Redesigning a minibinder for a Clostridioides difficile Arm DNA-binding domain-containing protein

The target is an Arm DNA-binding domain-containing protein from Clostridioides difficile, represented by this sequence: MNIKSAFIRKRGEKFYVYVEYIEETTGKIKQKSYGSYEKKKDAEKHLIEIKSTINNNKFVAPKDMTFVERCYKYMDMNKNNWSPYTVTNTKSWVKNYIEPLFKNLKLTEVNPSSVQAFVNYNFNNSTFTSAKVRYSFLSSVIREAYRLREIHENSCDFVKLPHKENSSKIEIYNREEALLLIEKLNNSNIEIPIFLMLTSRFATGRSYWA

The binder starts as this 69-residue design: MTPEKLKKAARLLKESNPDAAEAAQDILDEIEKGEYKNEKDLKEIADFLQALASFFNFSGDEEFLSLLS

The site on the target is mostly helical. It has an aromatic patch formed by Trp82, Trp93 and Phe137, with Val133 and the polar Thr86, Asn89 and Thr90 nearby. The binder's third helix lies across this surface, presenting Phe48, Leu52, Ser54 and Phe55. Its second helix brings the acidic Glu22, Asp26 and Glu30 up to the target's Phe128, Thr129 and Lys132.

Every structure and binding outcome here is a prediction, with no experimental measurement behind it. Each variant makes one replacement in the best design so far, called the parent, and is compared with it.

Is binding better after Q50L, in the third helix? No, it is predicted to be worse. The binder's Gln50 rests against Ser83 in a target loop, whereas the leucine variant has no reliable modelled placement. A polar amide may suit this small polar neighbour better than a hydrocarbon does.

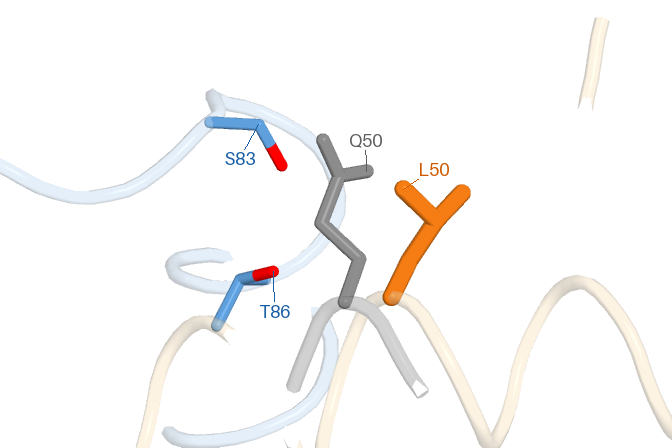
Q50L is shown with the old side chain in gray, the new one in orange, and the target's Ser83 and Thr86 in blue. In every panel, a dashed line is a polar contact in that particular model; only those that persist from model to model count as bonds in the text.

Would S54W hurt the binder's grip? Yes, predicted binding is far weaker. Ser54 fits against the target's Trp82 and Thr86, and its backbone hydrogen-bonds to Trp82. With tryptophan, no dependable complex emerges. Where the backbone comes this close to the target, there is probably little room for a double ring.

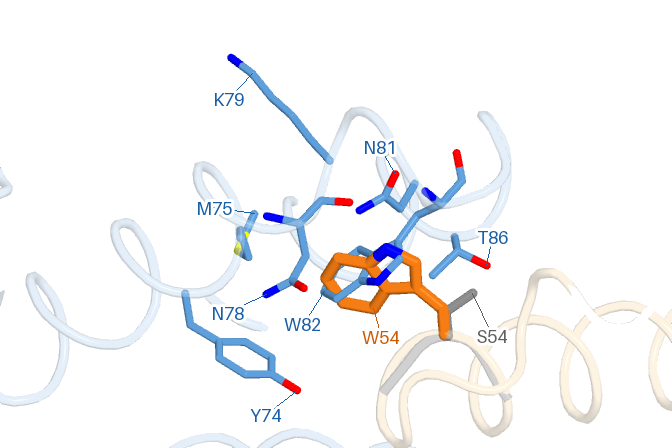
S54W is overlaid on the parent's pose, near target residues Asn81, Trp82 and Thr86.

What should we expect from E30Q, in the second helix? Binding is likely to be much impaired. Glu30 hydrogen-bonds to the target's Thr129, and the variant's position is uncertain. Glutamine has nearly the same shape and can also form hydrogen bonds, which suggests that the negative charge matters beside this lysine-bearing part of the target.

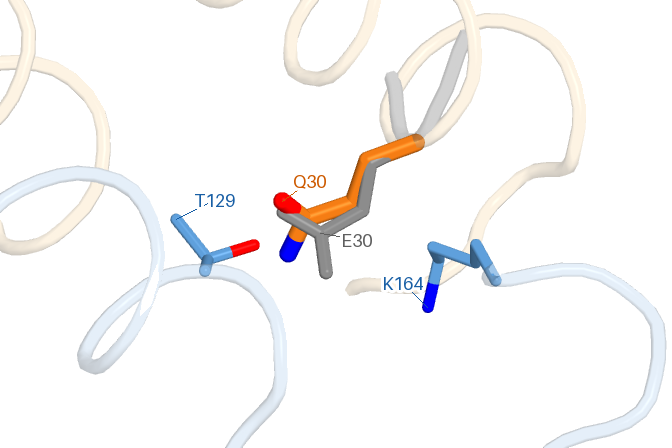
E30Q is overlaid on the parent's pose, with target residues Thr129 and Lys164.

Is it true that F55W binds more poorly than the parent? Yes, according to the prediction. Phe55 nestles among the target's Trp82, Thr90, Trp93, Ser136 and Phe137. Tryptophan keeps the aromatic character but yields no convincing bound arrangement, perhaps because its wider ring system fits this pocket badly.

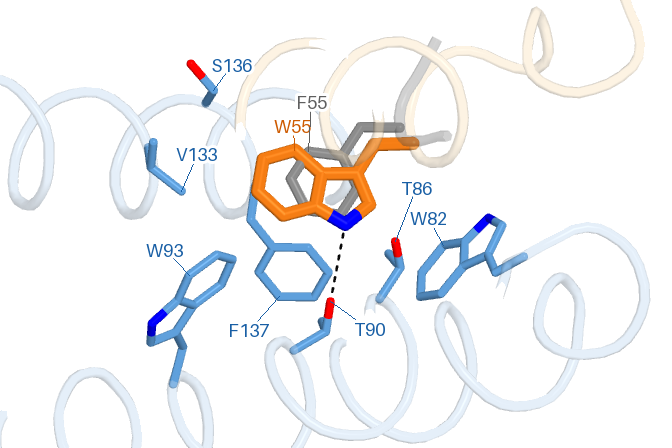
F55W appears among the target's Trp82, Thr90, Trp93 and Phe137.

Does F55D make a better binder? No, it is predicted to make a far poorer one. Aspartate removes the ring that lies against the target's aromatic patch, and the binder can no longer be placed reliably. Burying a charge among those rings is probably costly, on top of the lost packing.

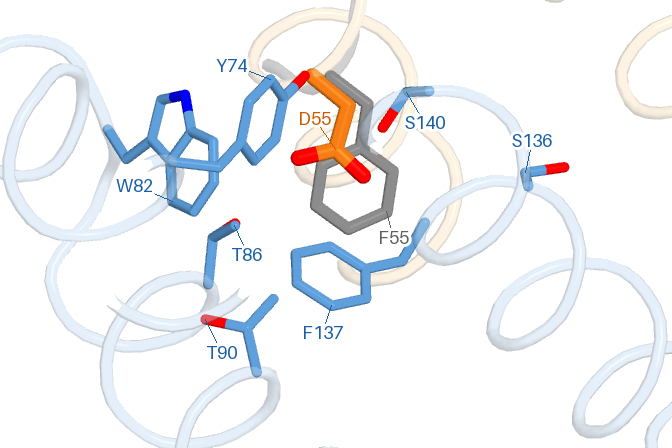
F55D is laid onto the parent's pose beside the target's Trp82, Thr90 and Phe137.

Is binding better after L52V, or not? It is much worse in the prediction. Leu52 reaches from the third helix to the target's Val133, while the variant has no well-defined docking position. Valine is shorter and less favorable in a helix, and either property could contribute.

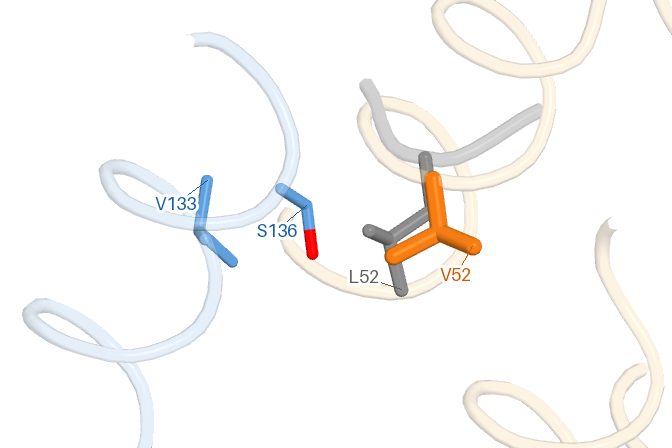
L52V is shown with the target's Val133 and Ser136.

Would A51P loosen the binder's hold? Yes, it is expected to weaken binding. Ala51 only grazes the target's Thr86, Trp93 and Val133, yet proline leaves the complex uncertain. Proline lacks the backbone amide hydrogen that a helix relies on, so it may distort the third helix.

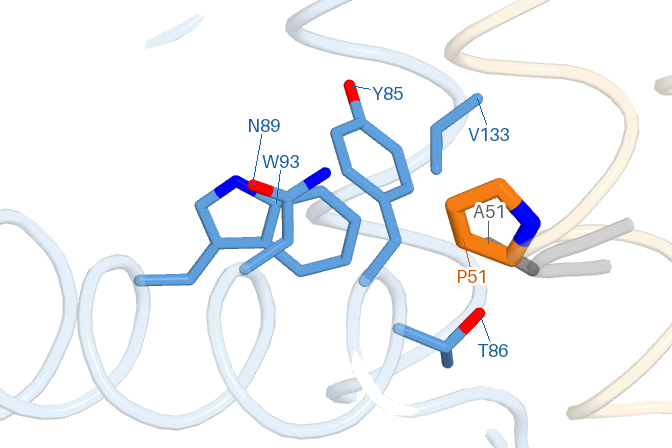
A51P is shown near the target's Thr86, Trp93 and Val133.

How should D26Q compare with the parent? Binding is likely impaired. Asp26, in the second helix, lies against the target's Phe128 and forms a salt bridge with Lys132. Neutral glutamine cannot make that charge pair, a plausible cause, although the variant gives no trustworthy structure to inspect.

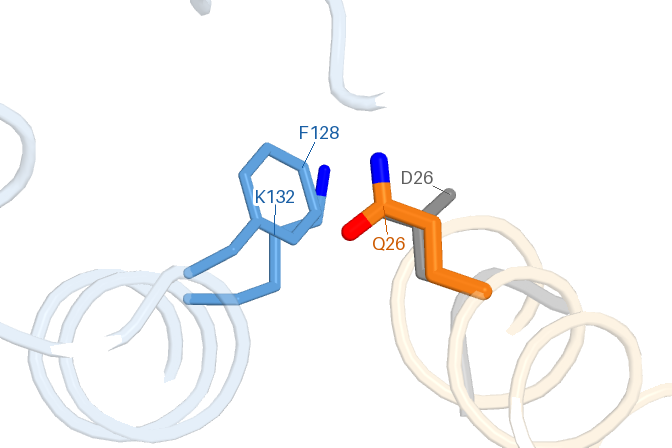
D26Q is overlaid on the parent's pose beside the target's Phe128 and Lys132.

Does D47S bind more poorly than the parent? No, predicted binding is comparable. Serine leans on the target's Tyr85 as Asp47 does, though the binder's Gln50 loses touch with the target's Ser83. The charge at this third-helix position seems dispensable, but with no gain, the parent stays.

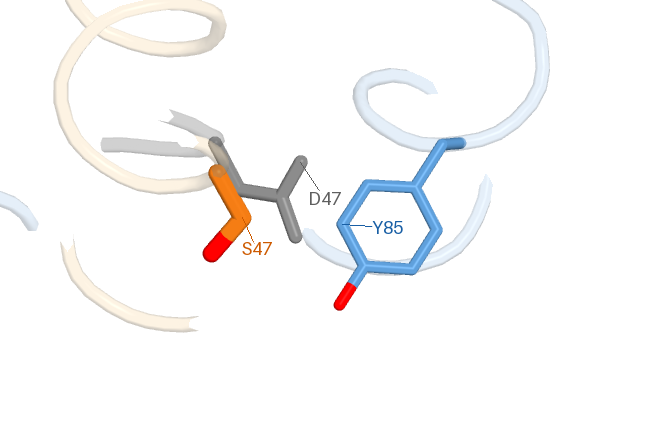
D47S is shown next to the target's Tyr85.

Is the D26W version a better binder? No, it is computed to be far poorer, with no clear way of sitting on the target. Tryptophan might in principle stack on the target's Phe128, but it gives up Asp26's salt bridge to Lys132 and adds bulk that may not fit.

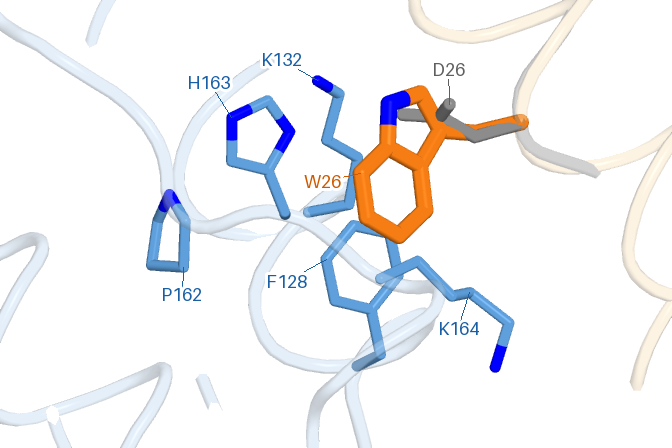
D26W is laid onto the parent's pose near the target's Phe128, Lys132 and Lys164.

Is binding better after F55Y? Yes, it is predicted to be better, and this variant becomes the parent. Tyr55 keeps phenylalanine's packing against the target's Trp82, Thr90, Trp93, Ser136 and Phe137, adding a hydrogen bond to Thr90 and a backbone hydrogen bond to Tyr74. The binder's Ala51 also settles against the target's Trp93. Taken with the tryptophan and aspartate results, this suggests a pocket that prefers a single ring and can use a neutral polar tip.

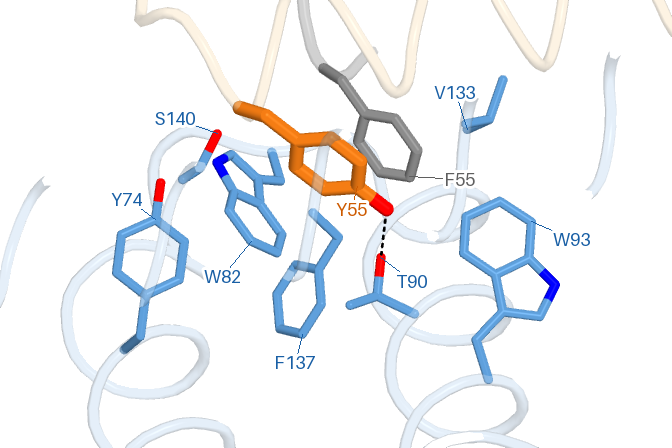
F55Y appears among the target's Tyr74, Trp82, Thr90, Trp93 and Phe137.

Would A51N hurt this parent's grip? Yes, modelled binding weakens, so alanine stays. Where Ala51 meets the target's Trp93, asparagine touches both Tyr85 and Trp93 and hydrogen-bonds to Thr86. The binder's Ser54 and Tyr55 also gain contact with Thr86. These added contacts do not explain the decline.

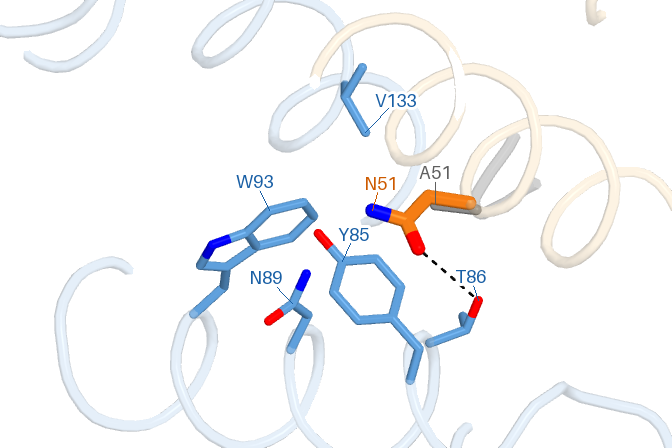
A51N is shown with the target's Tyr85, Thr86, Asn89 and Trp93.

What is the expected effect of D26F? Binding is likely to be severely impaired. Asp26's contacts with the target's Phe128 and Lys132 give way to an unresolved binding arrangement. As with tryptophan, an aromatic ring appears to be no substitute for the short acidic side chain.

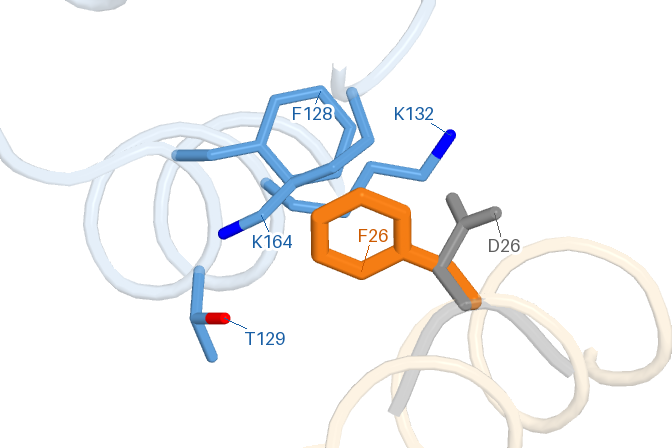
D26F is overlaid on the parent's pose near the target's Phe128, Thr129 and Lys132.

Is it true that F56E, in the third helix, weakens binding? Yes, that is the prediction. Phe56 only brushes the target's Ser136, Ser140 and Arg143. Glutamate forms a salt bridge with Arg143, but the binder's Asp19 loses its own bridge to that arginine. Tyr55 gains a backbone hydrogen bond to the target's Ser140, while Leu52 leaves the target's Val133. The new charge pair may merely displace an existing one, at some cost in packing.

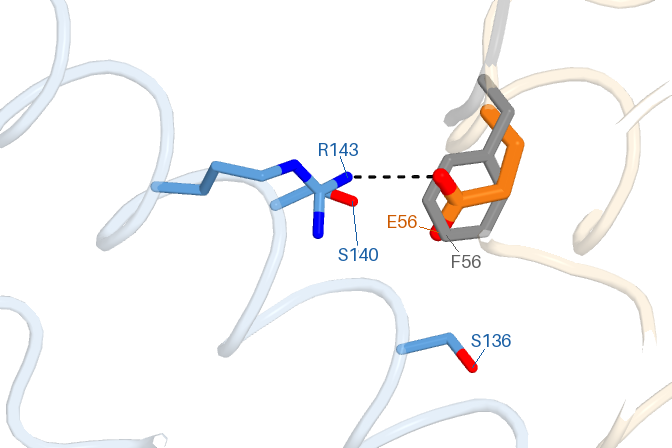
F56E is shown beside the target's Ser136, Ser140 and Arg143.

Does F48L make a better binder than the parent? Yes, it is predicted to, and it is carried forward with F55Y. Leucine covers the same target residues as phenylalanine: Trp93, Thr129, Ser130 and Val133. The binder's Glu30 gains packing against Thr129, while its Ala51, Leu52 and Tyr55 lose packing against Trp93, Val133 and Ser136, respectively. A smaller hydrophobic side chain may sit more comfortably here, though the contacts leave the cause open.

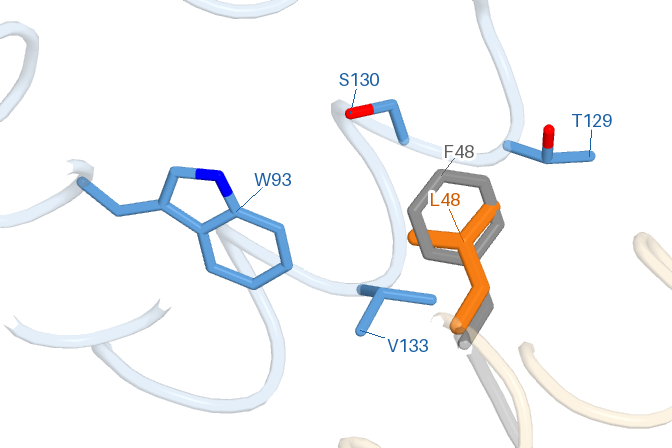
F48L appears among the target's Trp93, Thr129, Ser130 and Val133.

Is binding better after D29P, in the second helix? No, it is about unchanged in the prediction, and the parent stays. Asp29 has only a glancing contact with the target's Lys164, and proline has no consistent partner. The binder shifts, bringing its Asp26 against Lys132 and its Ile27 against Phe128 and Lys132. Meanwhile its Glu22 parts from Lys132, and Glu30 loses its hydrogen bond to Thr129. These gains and losses may roughly cancel.

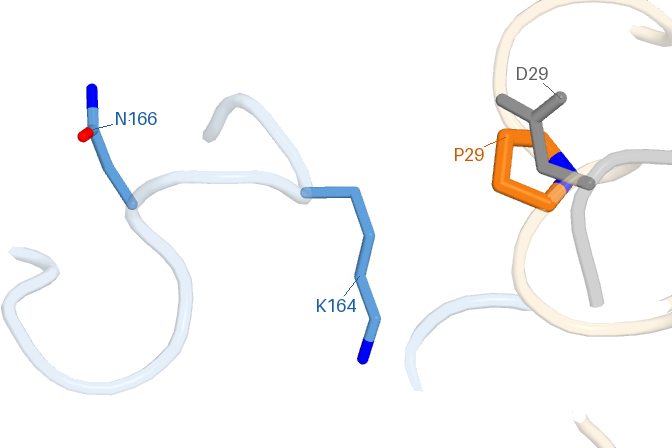
D29P is shown with the target's Lys164 and Asn166.

Would A51N hurt the grip of the parent carrying F48L/F55Y? No, it improves predicted binding and is kept. Here Ala51 only skims the target's Thr86 and Val133, whereas Asn51 rests on Thr86 and hydrogen-bonds to Thr86 and Asn89. The binder's Ser54 gains hydrogen bonds to Thr86 and the backbone of Ser83, although Glu30 loses its bond to the target's Thr129 and Tyr55 its packing against Trp93. The same replacement fares worse alongside Phe48, so leucine, one helical turn away, may let asparagine settle toward Asn89.

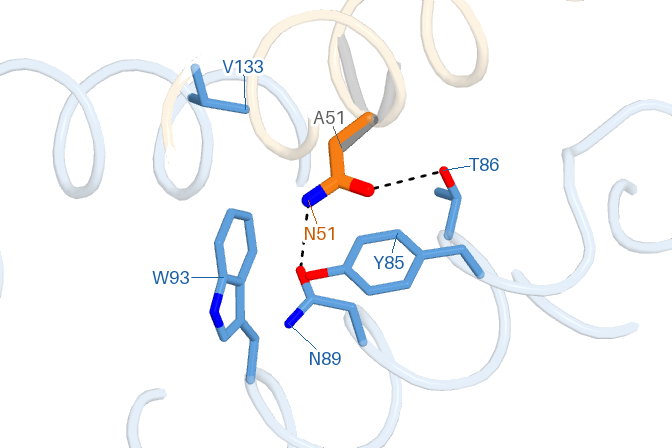
A51N is shown with the old binder laid onto the new pose, near the target's Thr86, Asn89 and Trp93.

What should we expect from D26E? Binding is likely to be greatly impaired. Glutamate touches the target's Phe128 and Lys132 but lacks aspartate's salt bridge. The binder's Lys33 also comes near the target's like-charged Lys164, and Gln50 leaves Ser83, although Glu30 and Tyr55 recover their hydrogen bond to Thr129 and packing against Trp93. Position 26 appears to depend on side-chain length as well as charge.

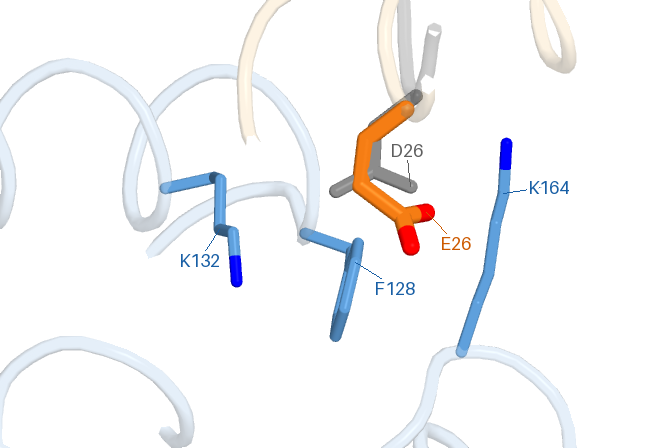
D26E is shown beside the target's Phe128, Lys132 and Lys164.

The best design overall is F48L/A51N/F55Y, which has a confidently modelled interface and is predicted to bind far better than the start. Its sequence is: MTPEKLKKAARLLKESNPDAAEAAQDILDEIEKGEYKNEKDLKEIADLLQNLASYFNFSGDEEFLSLLS

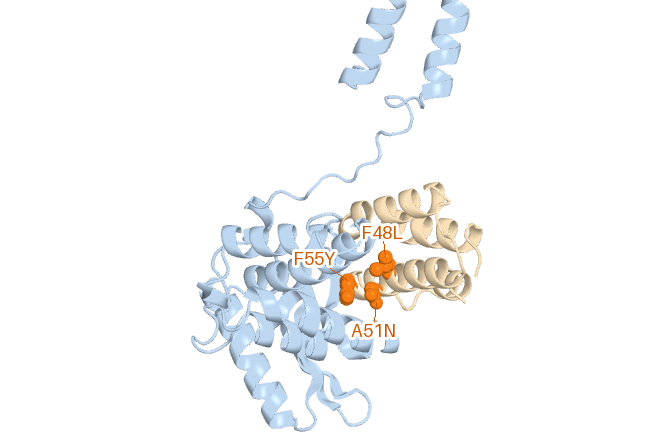
The final complex shows the target in pale blue and the binder in pale orange, with side chains that differ from the start as orange spheres.

Against this target, the predictions favor a third helix that combines moderately sized packing groups with neutral hydrogen bonding. Binder position 55 does best with tyrosine, which lies against the target's Trp82 and Phe137 and bonds to Thr90. Position 48 prefers leucine to phenylalanine against Trp93 and Val133. With that leucine present, asparagine at 51 can engage the target's Thr86 and Asn89, while a small serine at 54 fits beside Trp82 and Thr86. Position 47 accepts either aspartate or serine.

On the second helix, the predictions favor an acidic face toward the target's Lys132, Arg143 and Lys164. Aspartate at binder position 26 outperforms every alternative tried, and glutamate at 30 does much better than its amide. The changes to avoid are tryptophan at 54 or 55, acids at 55 or 56, leucine at 50, proline at 51 and valine at 52. An added contact alone does not ensure stronger predicted binding, so each replacement is best judged together with its neighbours.